# Fitting a minibinder to a bacterial ACT domain-containing protein

A phenylalanine on a strand near the end of the chain marks this site on a bacterial ACT domain-containing protein. Around it lie a proline-bearing loop, a charged helix and further strands.

Target sequence: MKLKQIVISIENSPTRLYNVIKAMGDAGINLRALNLVDTGAFGQLRLLVSDTAKARRILMEMSIPAFVNEVVATEIPDEPGSLANVMLPLLKAGIRIEFMYAYIGSSAGSAVMIFCFSDNDRAIEVLKENGIRILDATIFDIRE

The starting binder has 63 residues and meets the site with two helices.

Starting sequence: KKTPEEKLEELLRRHKRIEEFYKRRLEREGVSSEEIERRLKELREEMREQVEEFKEYFKEKSQ

The two are predicted to dock like this:
Amino acid sequence: MKLKQIVISIENSPTRLYNVIKAMGDAGINLRALNLVDTGAFGQLRLLVSDTAKARRILMEMSIPAFVNEVVATEIPDEPGSLANVMLPLLKAGIRIEFMYAYIGSSAGSAVMIFCFSDNDRAIEVLKENGIRILDATIFDIRE
Amino acid sequence: KKTPEEKLEELLRRHKRIEEFYKRRLEREGVSSEEIERRLKELREEMREQVEEFKEYFKEKSQ
């Protein structure tokens, strides 16, 4: 029940970021979720895309290193306090959130959060024990 | 237009720069030398796998 996230390290240049984003769009790839983190000389772009294998081939054509991480997607009620309710059992289990970001295009009444945990497998167990819904690639219409 | 060999060379240069930057960042964050070496070893293995995938992709495409 883990998703494949593409991670790209890009020199901090508006042109390089634009070129990557344009290449994805030109290839018909939708960005399902994204997060850009500035780490100094490089930016780190995290992507969930509609076609992971195709995105990786495009990046190879551009000679851009593309790494893959596993992440967990959870459905959270779009209400005050819902994120804290998800975080509390993880905190009690000693599981850290390495990073998180929101999914693009949530439905009414629900938000979808993308997490990377210090221990993803254990986090999945804790979330399920606490009735928190975990979403897979089928729900996101993500190929591979 | 770049050849597959030229693209591979650029990929390898970017791998080297990413590794150097990653190591320096971990050092600045105070990560222990032992943990830095463990993370670099994982990164290099991923880079090696990526190079093999790159070579397979362009070999297939050259048909």
């Amino acid at each position: 029940m883990k998703l494949k996230q593409i991670v790209i390290s890009i020199e901090n240049s508006p042109t390089r970021l634009y070129n990557v984003i344009k290449a994805m769009g030109d290839a018909g790839i939708n960005l399902r979720a994204l997060n850009l983190v500035d780490t100094g000389a490089f930016g780190q772009l995290r992507l969930l895309v509609s076609d992971t294998a195709k995105a990786r081939r495009i990046l190879m054509e551009m000679s851009i290193p593309a790494f893959v991480n596993e992440v967990v997607a959870t459905e959270i009620p779009d209400e005050p306090g819902s994120l804290a309710n998800v975080m509390l059992p993880l905190l009690k289990a000693g599981i850290r959130i390495e990073f998180m970001y929101a999914y693009i295009g949530s439905s009414a009444g629900s938000a979808v959060m993308i997490f990377c945990f210090s221990d993803n497998d254990r986090a999945i167990e804790v979330l399920k024990e606490n009735g928190i819904r975990i979403l897979d690639a089928t729900i996101f219409d993500i190929r591979e | 237009k770049k050849t597959p060999e030229e693209k591979l060379e650029e990929l390898l240069r970017r791998h080297k720069r990413i590794e150097e930057f990653y190591k320096r960042r971990l050092e600045r964050e105070g990560v222990s030398s032992e943990e830095i070496e463990r993370r670099l070893k994982e990164l290099r293995e991923e880079m090696r796998e990526q190079v093999e995938e790159f070579k397979e992709y362009f070999k297939e495409k050259s048909q």

All structures and outcomes here are computed, so each verdict reflects a prediction rather than an experiment. Each variant mutates the running best binder, initially the starting design.

## Variant 1

Problem: On binder helix 1, R14 hydrogen-bonds to the backbone of target M62 and S63. On helix 2, E46 touches target F67. True or false: the R14H, E46S variant would outperform the running best in binding the target.

Solution: False, it is predicted to underperform. Serine still touches target F67, but histidine loses the bond to M62. Its shorter reach may be responsible, though neither mutation is tested alone.

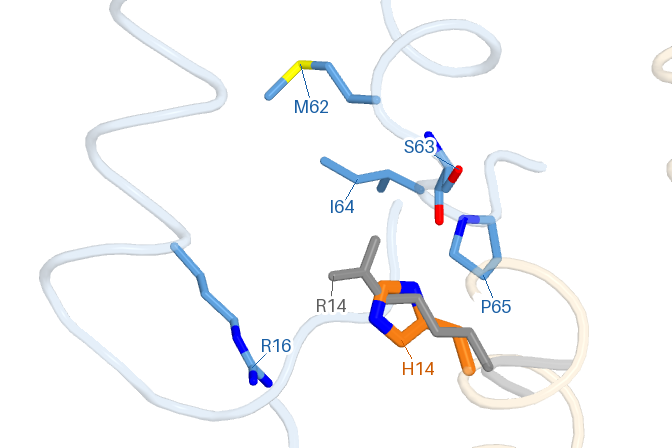
R14H beside target R16, M62, S63 and P65, with the old side chain gray, the new one orange and target residues blue. Here and below, any dashes link polar atoms that lie close in one sampled model; the text goes by what most predictions agree on, which may be fewer bonds.

## Variant 2

Problem: R25 on helix 1 grazes target T39, and F58 on helix 2 leans on target E61. Would R25K with F58R likely compromise the binder's hold?

Solution: Yes, a weaker hold is predicted. Lysine settles against target T39, but the new arginine finds no steady partner. A positive charge near target E61 apparently does not guarantee a salt bridge.

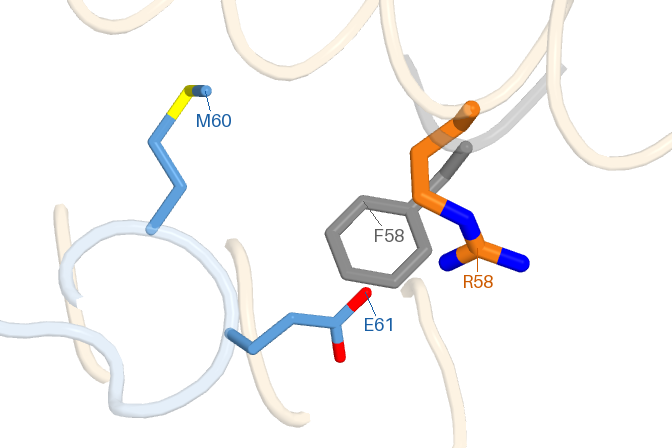
F58R near target M60 and E61.

## Variant 3

Problem: F54 on helix 2 rests against target M60. Predict the consequence of F54V for target engagement.

Solution: Probably stronger engagement, and F54V enters the running best. Valine still meets target M60, while binder F58 loses contact with target E61. The smaller hydrophobic group may let the helix seat better, though the contacts do not show why.

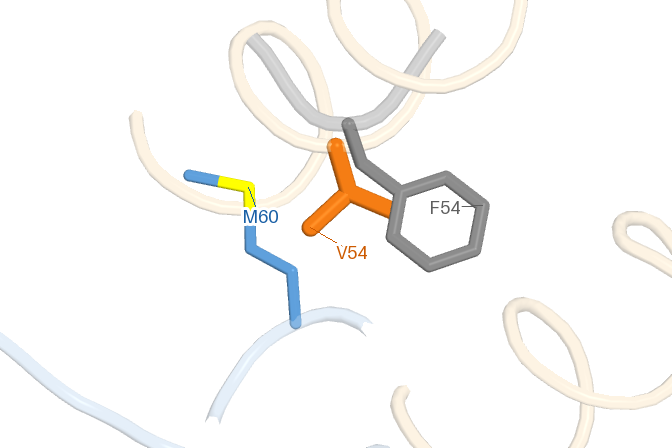
F54V beside target M60.

## Variant 4

Problem: F21 on helix 1 covers target T39 through F42. Y57 on helix 2 lies against target R57, M60 and E61, hydrogen-bonding to the last. Any binding benefit from F21K with Y57F?

Solution: None. The pair is a predicted liability. Lysine only brushes target E11 and A41, phenylalanine cannot make the hydrogen bond, and binder R17 leaves target F42. Lost aromatic cover and the missing hydroxyl could both contribute.

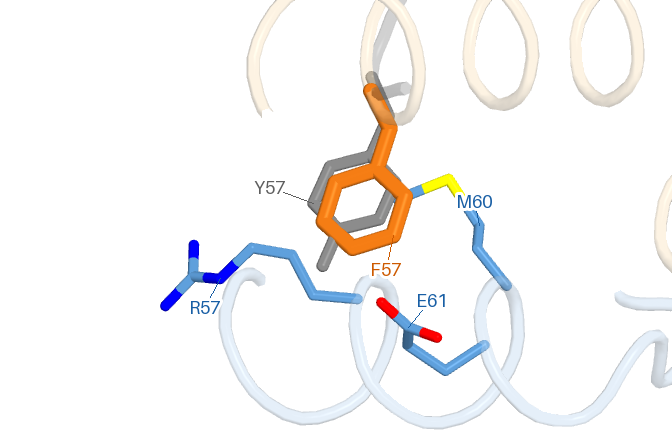
Y57F with target R57, M60 and E61.

## Variant 5

Problem: Binder Y57 lays its ring along the target helix and offers its hydroxyl to target E61. True or false: Y57A would bind better than the running best.

Solution: False, it is predicted to bind far worse. The binder can no longer be placed reliably, so new contacts are unknown. Alanine removes both ring and hydroxyl, suggesting that this tyrosine is an anchor.

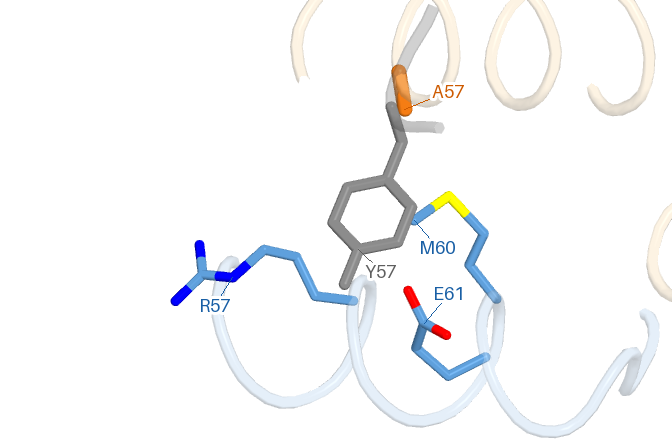
Y57A with target R57, M60 and E61.

## Variant 6

Problem: On helix 1, R17 forms a salt bridge with target E11, and I18 touches target S9, F42 and P65. Would R17H with I18F likely loosen the binder's hold?

Solution: Yes, it likely would. Histidine replaces the salt bridge with a hydrogen bond, and phenylalanine loses target P65. A mostly neutral histidine probably suits the glutamate less well, and the bulky phenylalanine may also fit poorly.

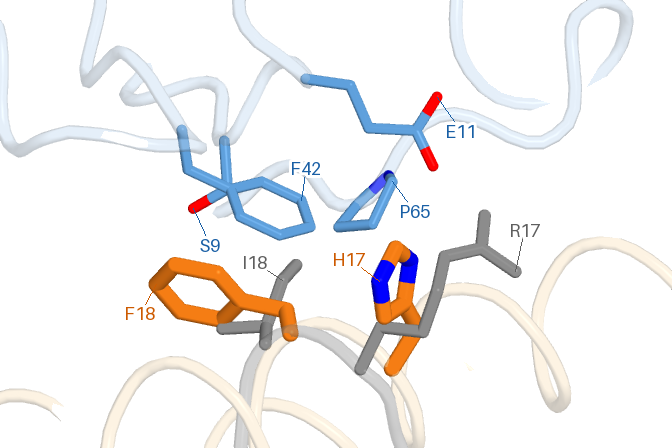
I18F and R17H among target S9, E11, F42 and P65.

## Variant 7

Problem: Binder R14 bonds to the backbone of target M62 and S63, close to the like charge of target R16. Binder E46 touches target F67. Predict the consequence of R14H with E46D.

Solution: Probably much weaker engagement. Histidine now hydrogen-bonds to target R16 instead of the backbone, while aspartate stays against target F67. Easing the repulsion seems not to repay the lost bonds, although aspartate, a poor helix former, may share the blame.

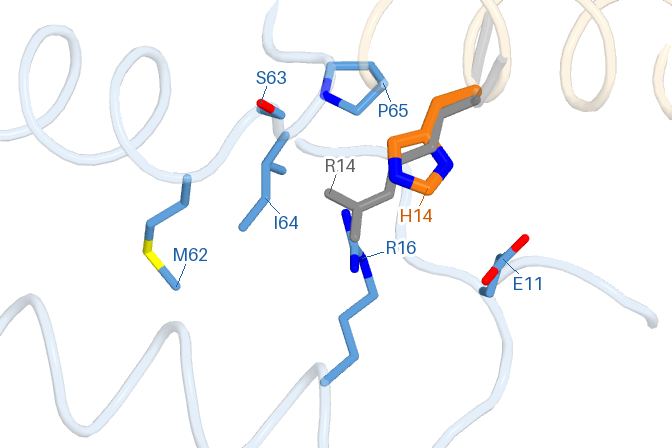
R14H among target E11, R16, M62, S63 and P65.

## Variant 8

Problem: On helix 2, E53 forms a salt bridge with target R56 and touches M60, while binder K61 pairs with target E61. Any binding benefit from E53Y with K61H?

Solution: None. This is a large predicted liability, and no dependable bound arrangement emerges. Removing both complementary charges plausibly unsettles the binder along the target helix.

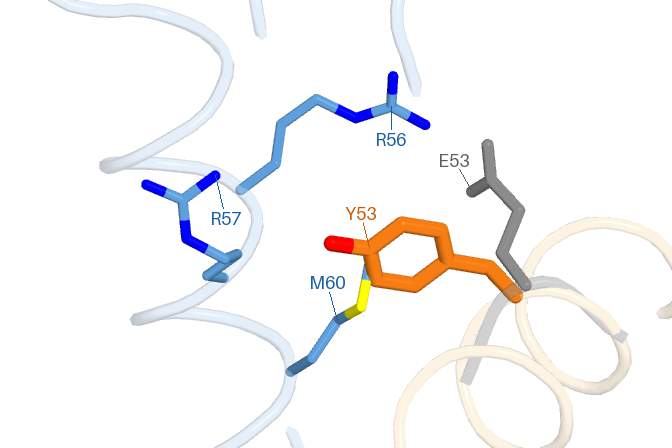
E53Y laid onto the earlier design's pose, near target R56, R57 and M60.

## Variant 9

Problem: E10 on helix 1 touches target S63, and binder Y57 hydrogen-bonds to target E61. True or false: E10K with Y57F would outperform the running best.

Solution: False, weaker binding is expected. Both new side chains keep their neighbors, but the bond to target E61 disappears. As in variant 4, the hydroxyl appears useful, although the accompanying charge reversal could also matter.

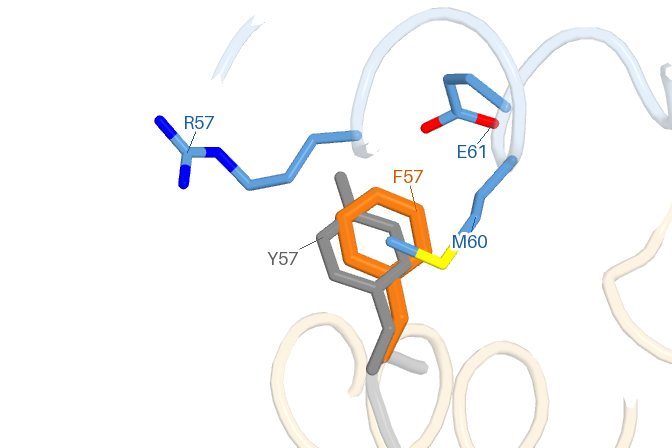
Y57F against target R57, M60 and E61.

## Variant 10

Problem: L11 on helix 1 nestles against target S63 and P65, and binder K61 pairs with target E61. Would L11D with K61E likely compromise the hold?

Solution: Yes, severely in the prediction, which leaves the binder's placement uncertain. Aspartate would put a charge against the nonpolar proline ring, and the new glutamate would face another acid. Either could be costly.

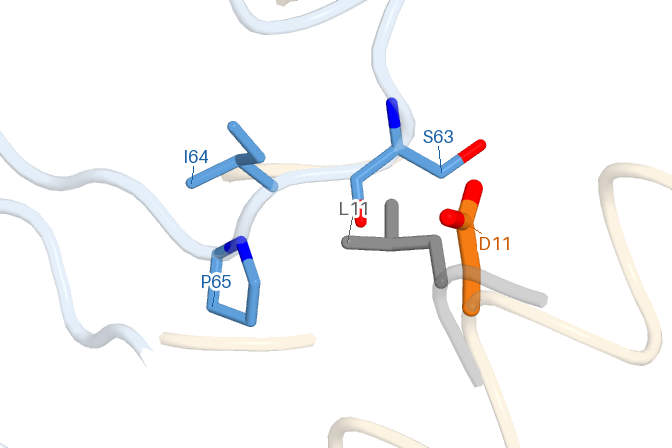
L11D laid onto the earlier design's pose, beside target S63, I64 and P65.

## Variant 11

Problem: On helix 2, M47 touches target F67, and Q50 hydrogen-bonds to the backbone of target I64 and A66. Predict the consequence of M47L with Q50H for engagement.

Solution: Probably weaker engagement. Leucine retains target F67. Histidine keeps the bond to target A66 and reaches F67, but loses I64 and P65. Its rigid ring may follow the loop less well than glutamine does.

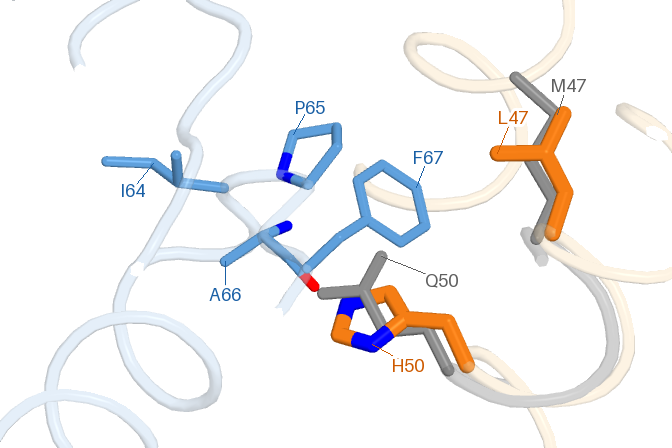
Q50H and M47L along target I64, P65, A66 and F67.

## Variant 12

Problem: Binder E46 lies against target F67, while binder Q50 bonds to the target backbone on either side of P65. Any binding benefit from E46R with Q50Y?

Solution: Yes, a predicted benefit, and both join the running best. Arginine keeps target F67 and adds hydrogen bonds to N69 and the V68 backbone. Tyrosine spreads over target M60, P65 and A66 while bonding to the I64 backbone. Binder L43 also gains target F67. Longer polar reach and broader packing may both help.

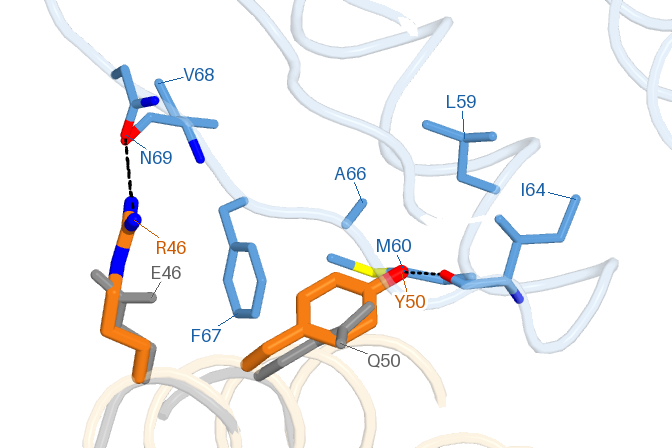
Q50Y and E46R with target M60, I64, A66, F67, V68 and N69.

## Variant 13

Problem: Binder Y50 covers target M60, P65 and A66 and bonds to the I64 backbone. True or false: Y50D would outperform the running best in binding.

Solution: False, the two are predicted to roughly tie, and tyrosine stays. Aspartate forms a salt bridge with target R56 and bonds to the A66 backbone, while binder E53 gains target M60. These gains may offset losing the ring, the hydrogen bonds of binder R46 and the contact of binder L43.

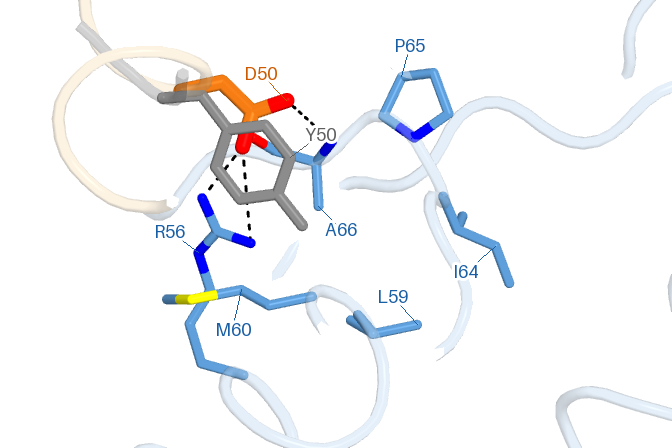
Y50D among target R56, M60, I64, P65 and A66.

## Variant 14

Problem: K7 on helix 1 forms a salt bridge with target E61, and binder R14 bonds to the backbone of target M62 and S63. Would K7I with R14L likely compromise the hold?

Solution: Yes, it would likely weaken. Isoleucine touches target E61 and S63, and leucine touches P65, but those polar links vanish. Binder F58 regains target E61 as binder L11 loses target S63. Nonpolar contact seems an inadequate substitute here.

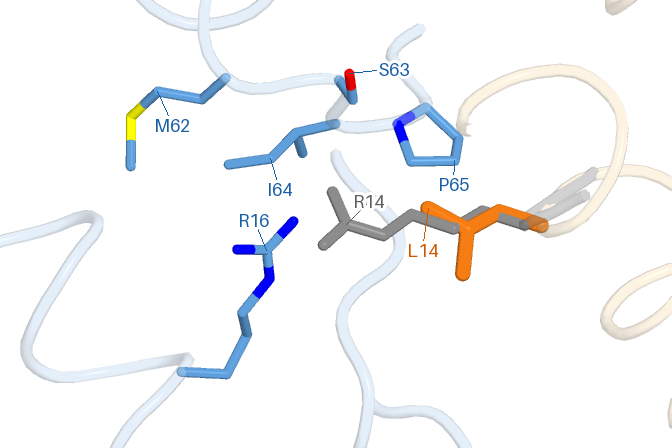
R14L near target R16, M62, S63 and P65.

## Variant 15

Problem: Binder K7 and K61 both pair with target E61. Predict the consequence of K7L with K61E for engagement.

Solution: Probably weaker engagement. Leucine keeps only its backbone hydrogen bond to target S63, and the binder's new glutamate sits near target E61. Turning attraction into repulsion is the likely cost.

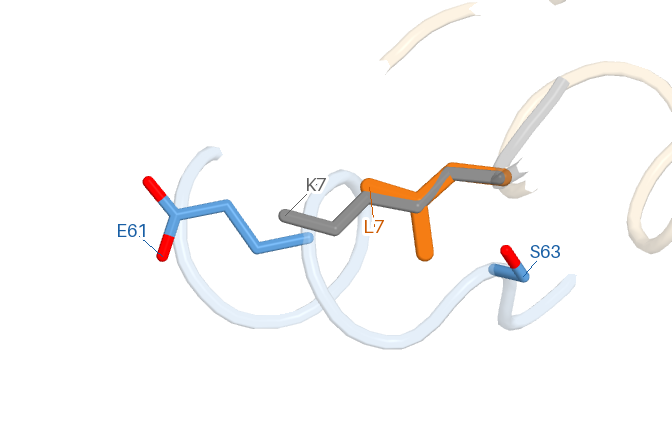
K7L beside target E61 and S63.

## Variant 16

Problem: On helix 1, E10 touches target S63, and I18 meets target S9, F42 and P65. Any binding benefit from E10I with I18L?

Solution: Yes, a benefit is predicted, and both enter the running best. I10 still touches target S63, while L18 keeps target S9 and F42 but leaves P65. These contacts do not explain the gain, and neither mutation can be credited alone.

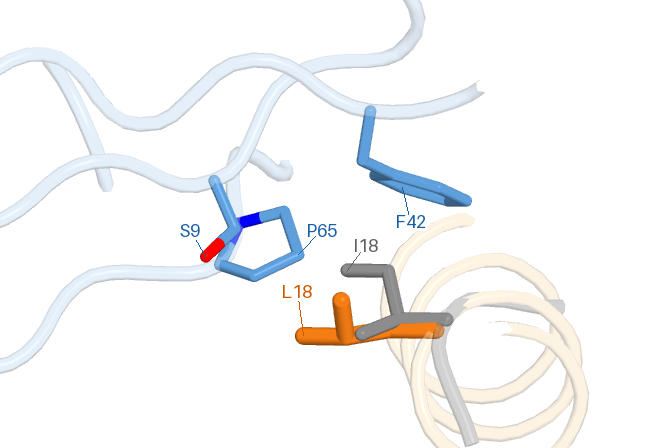
I18L with target S9, F42 and P65.

## Variant 17

Problem: Binder K7 pairs with target E61, and binder L11 sits against target S63 and P65. True or false: K7R with L11Y would outperform the running best.

Solution: False, far weaker binding is predicted. Arginine loses the salt bridge despite keeping the charge. Tyrosine adds target I64, and binder M47 and Y50 gain contacts, but binder H15 leaves target P65 and binder R46 loses its hydrogen bonds. The larger side chains may shift the whole interface.

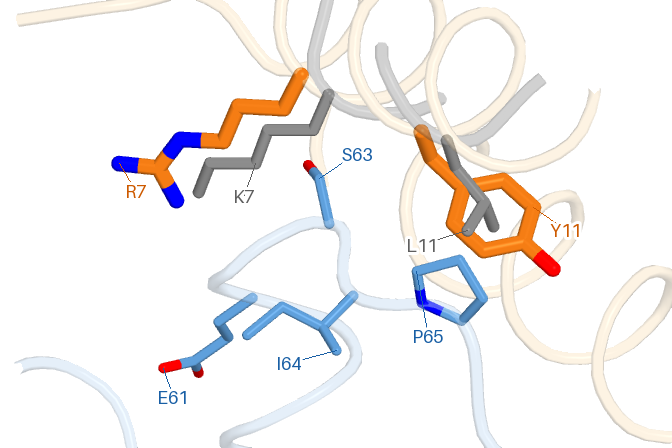
L11Y and K7R beside target E61, S63, I64 and P65.

## Variant 18

Problem: E53 on helix 2 forms a salt bridge with target R56. Would E53L likely compromise the hold?

Solution: Unlikely; the hold probably stays about the same, and glutamate is retained. Leucine merely skims target R56 and M60, and binder R17 loses target F42. This salt bridge seems dispensable, perhaps because water competes for its charges.

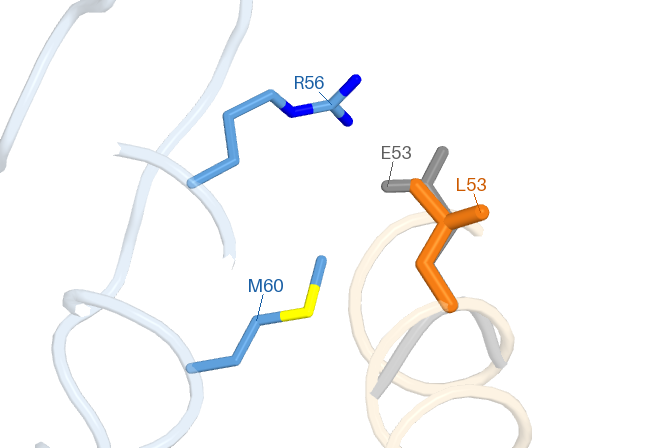
E53L near target R56 and M60.

## Variant 19

Problem: On helix 1, K7 and R17 pair with target E61 and E11, respectively. Any binding benefit from K7Y with R17Y?

Solution: None. The pair is a major predicted liability and yields no trustworthy model of the complex. Bulky neutral rings probably cannot replace flexible positive side chains opposite these glutamates.

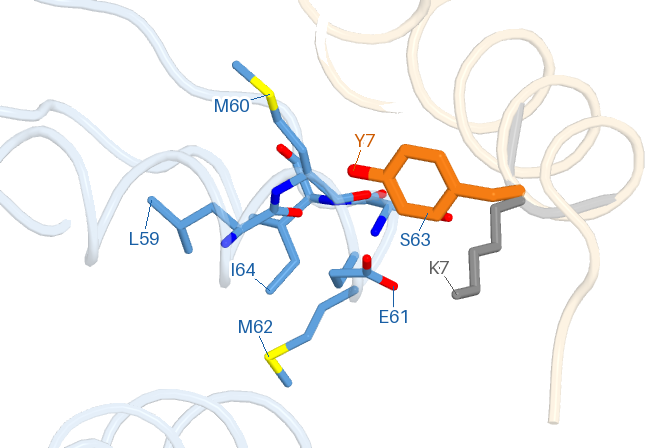
K7Y laid onto the earlier design's pose, near target M60, E61, M62 and S63.

## What this target wants from a binder

The overall best is variant 16, which carries E10I, I18L, E46R, Q50Y and F54V and is predicted to bind far better than the start.

Final sequence: KKTPEEKLEILLRRHKRLEEFYKRRLEREGVSSEEIERRLKELRERMREYVEEVKEYFKEKSQ

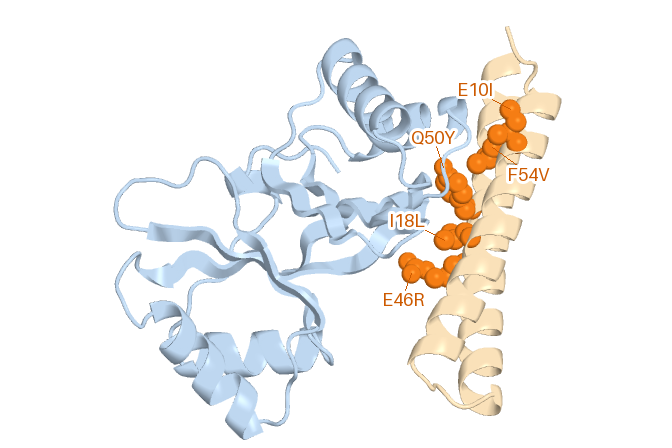
The final complex, with the target pale blue, the binder pale orange and side chains that differ from the start as orange spheres.

Along the target helix, the predictions favor tyrosine at binder position 57 and compact valine over phenylalanine at 54, both supported by single mutations. Paired mutations suggest keeping binder K7 and K61 opposite target E61, binder R17 opposite target E11, and binder R14 within reach of the target backbone at M62 and S63.

Across the loops and strands, they favor aliphatic side chains at binder positions 10, 11 and 18, with phenylalanine at 21. Binder R46 and Y50 together extend contact from target M60 to N69, beside binder M47 on target F67. There is some latitude, since aspartate at 50 or leucine at 53 fares about equally well.

The predictions disfavor cutting binder Y57 down to alanine. With less certainty about individual causes, they also disfavor an acid facing target E61, a shorter side chain at binder position 14, and charge or extra bulk at 11.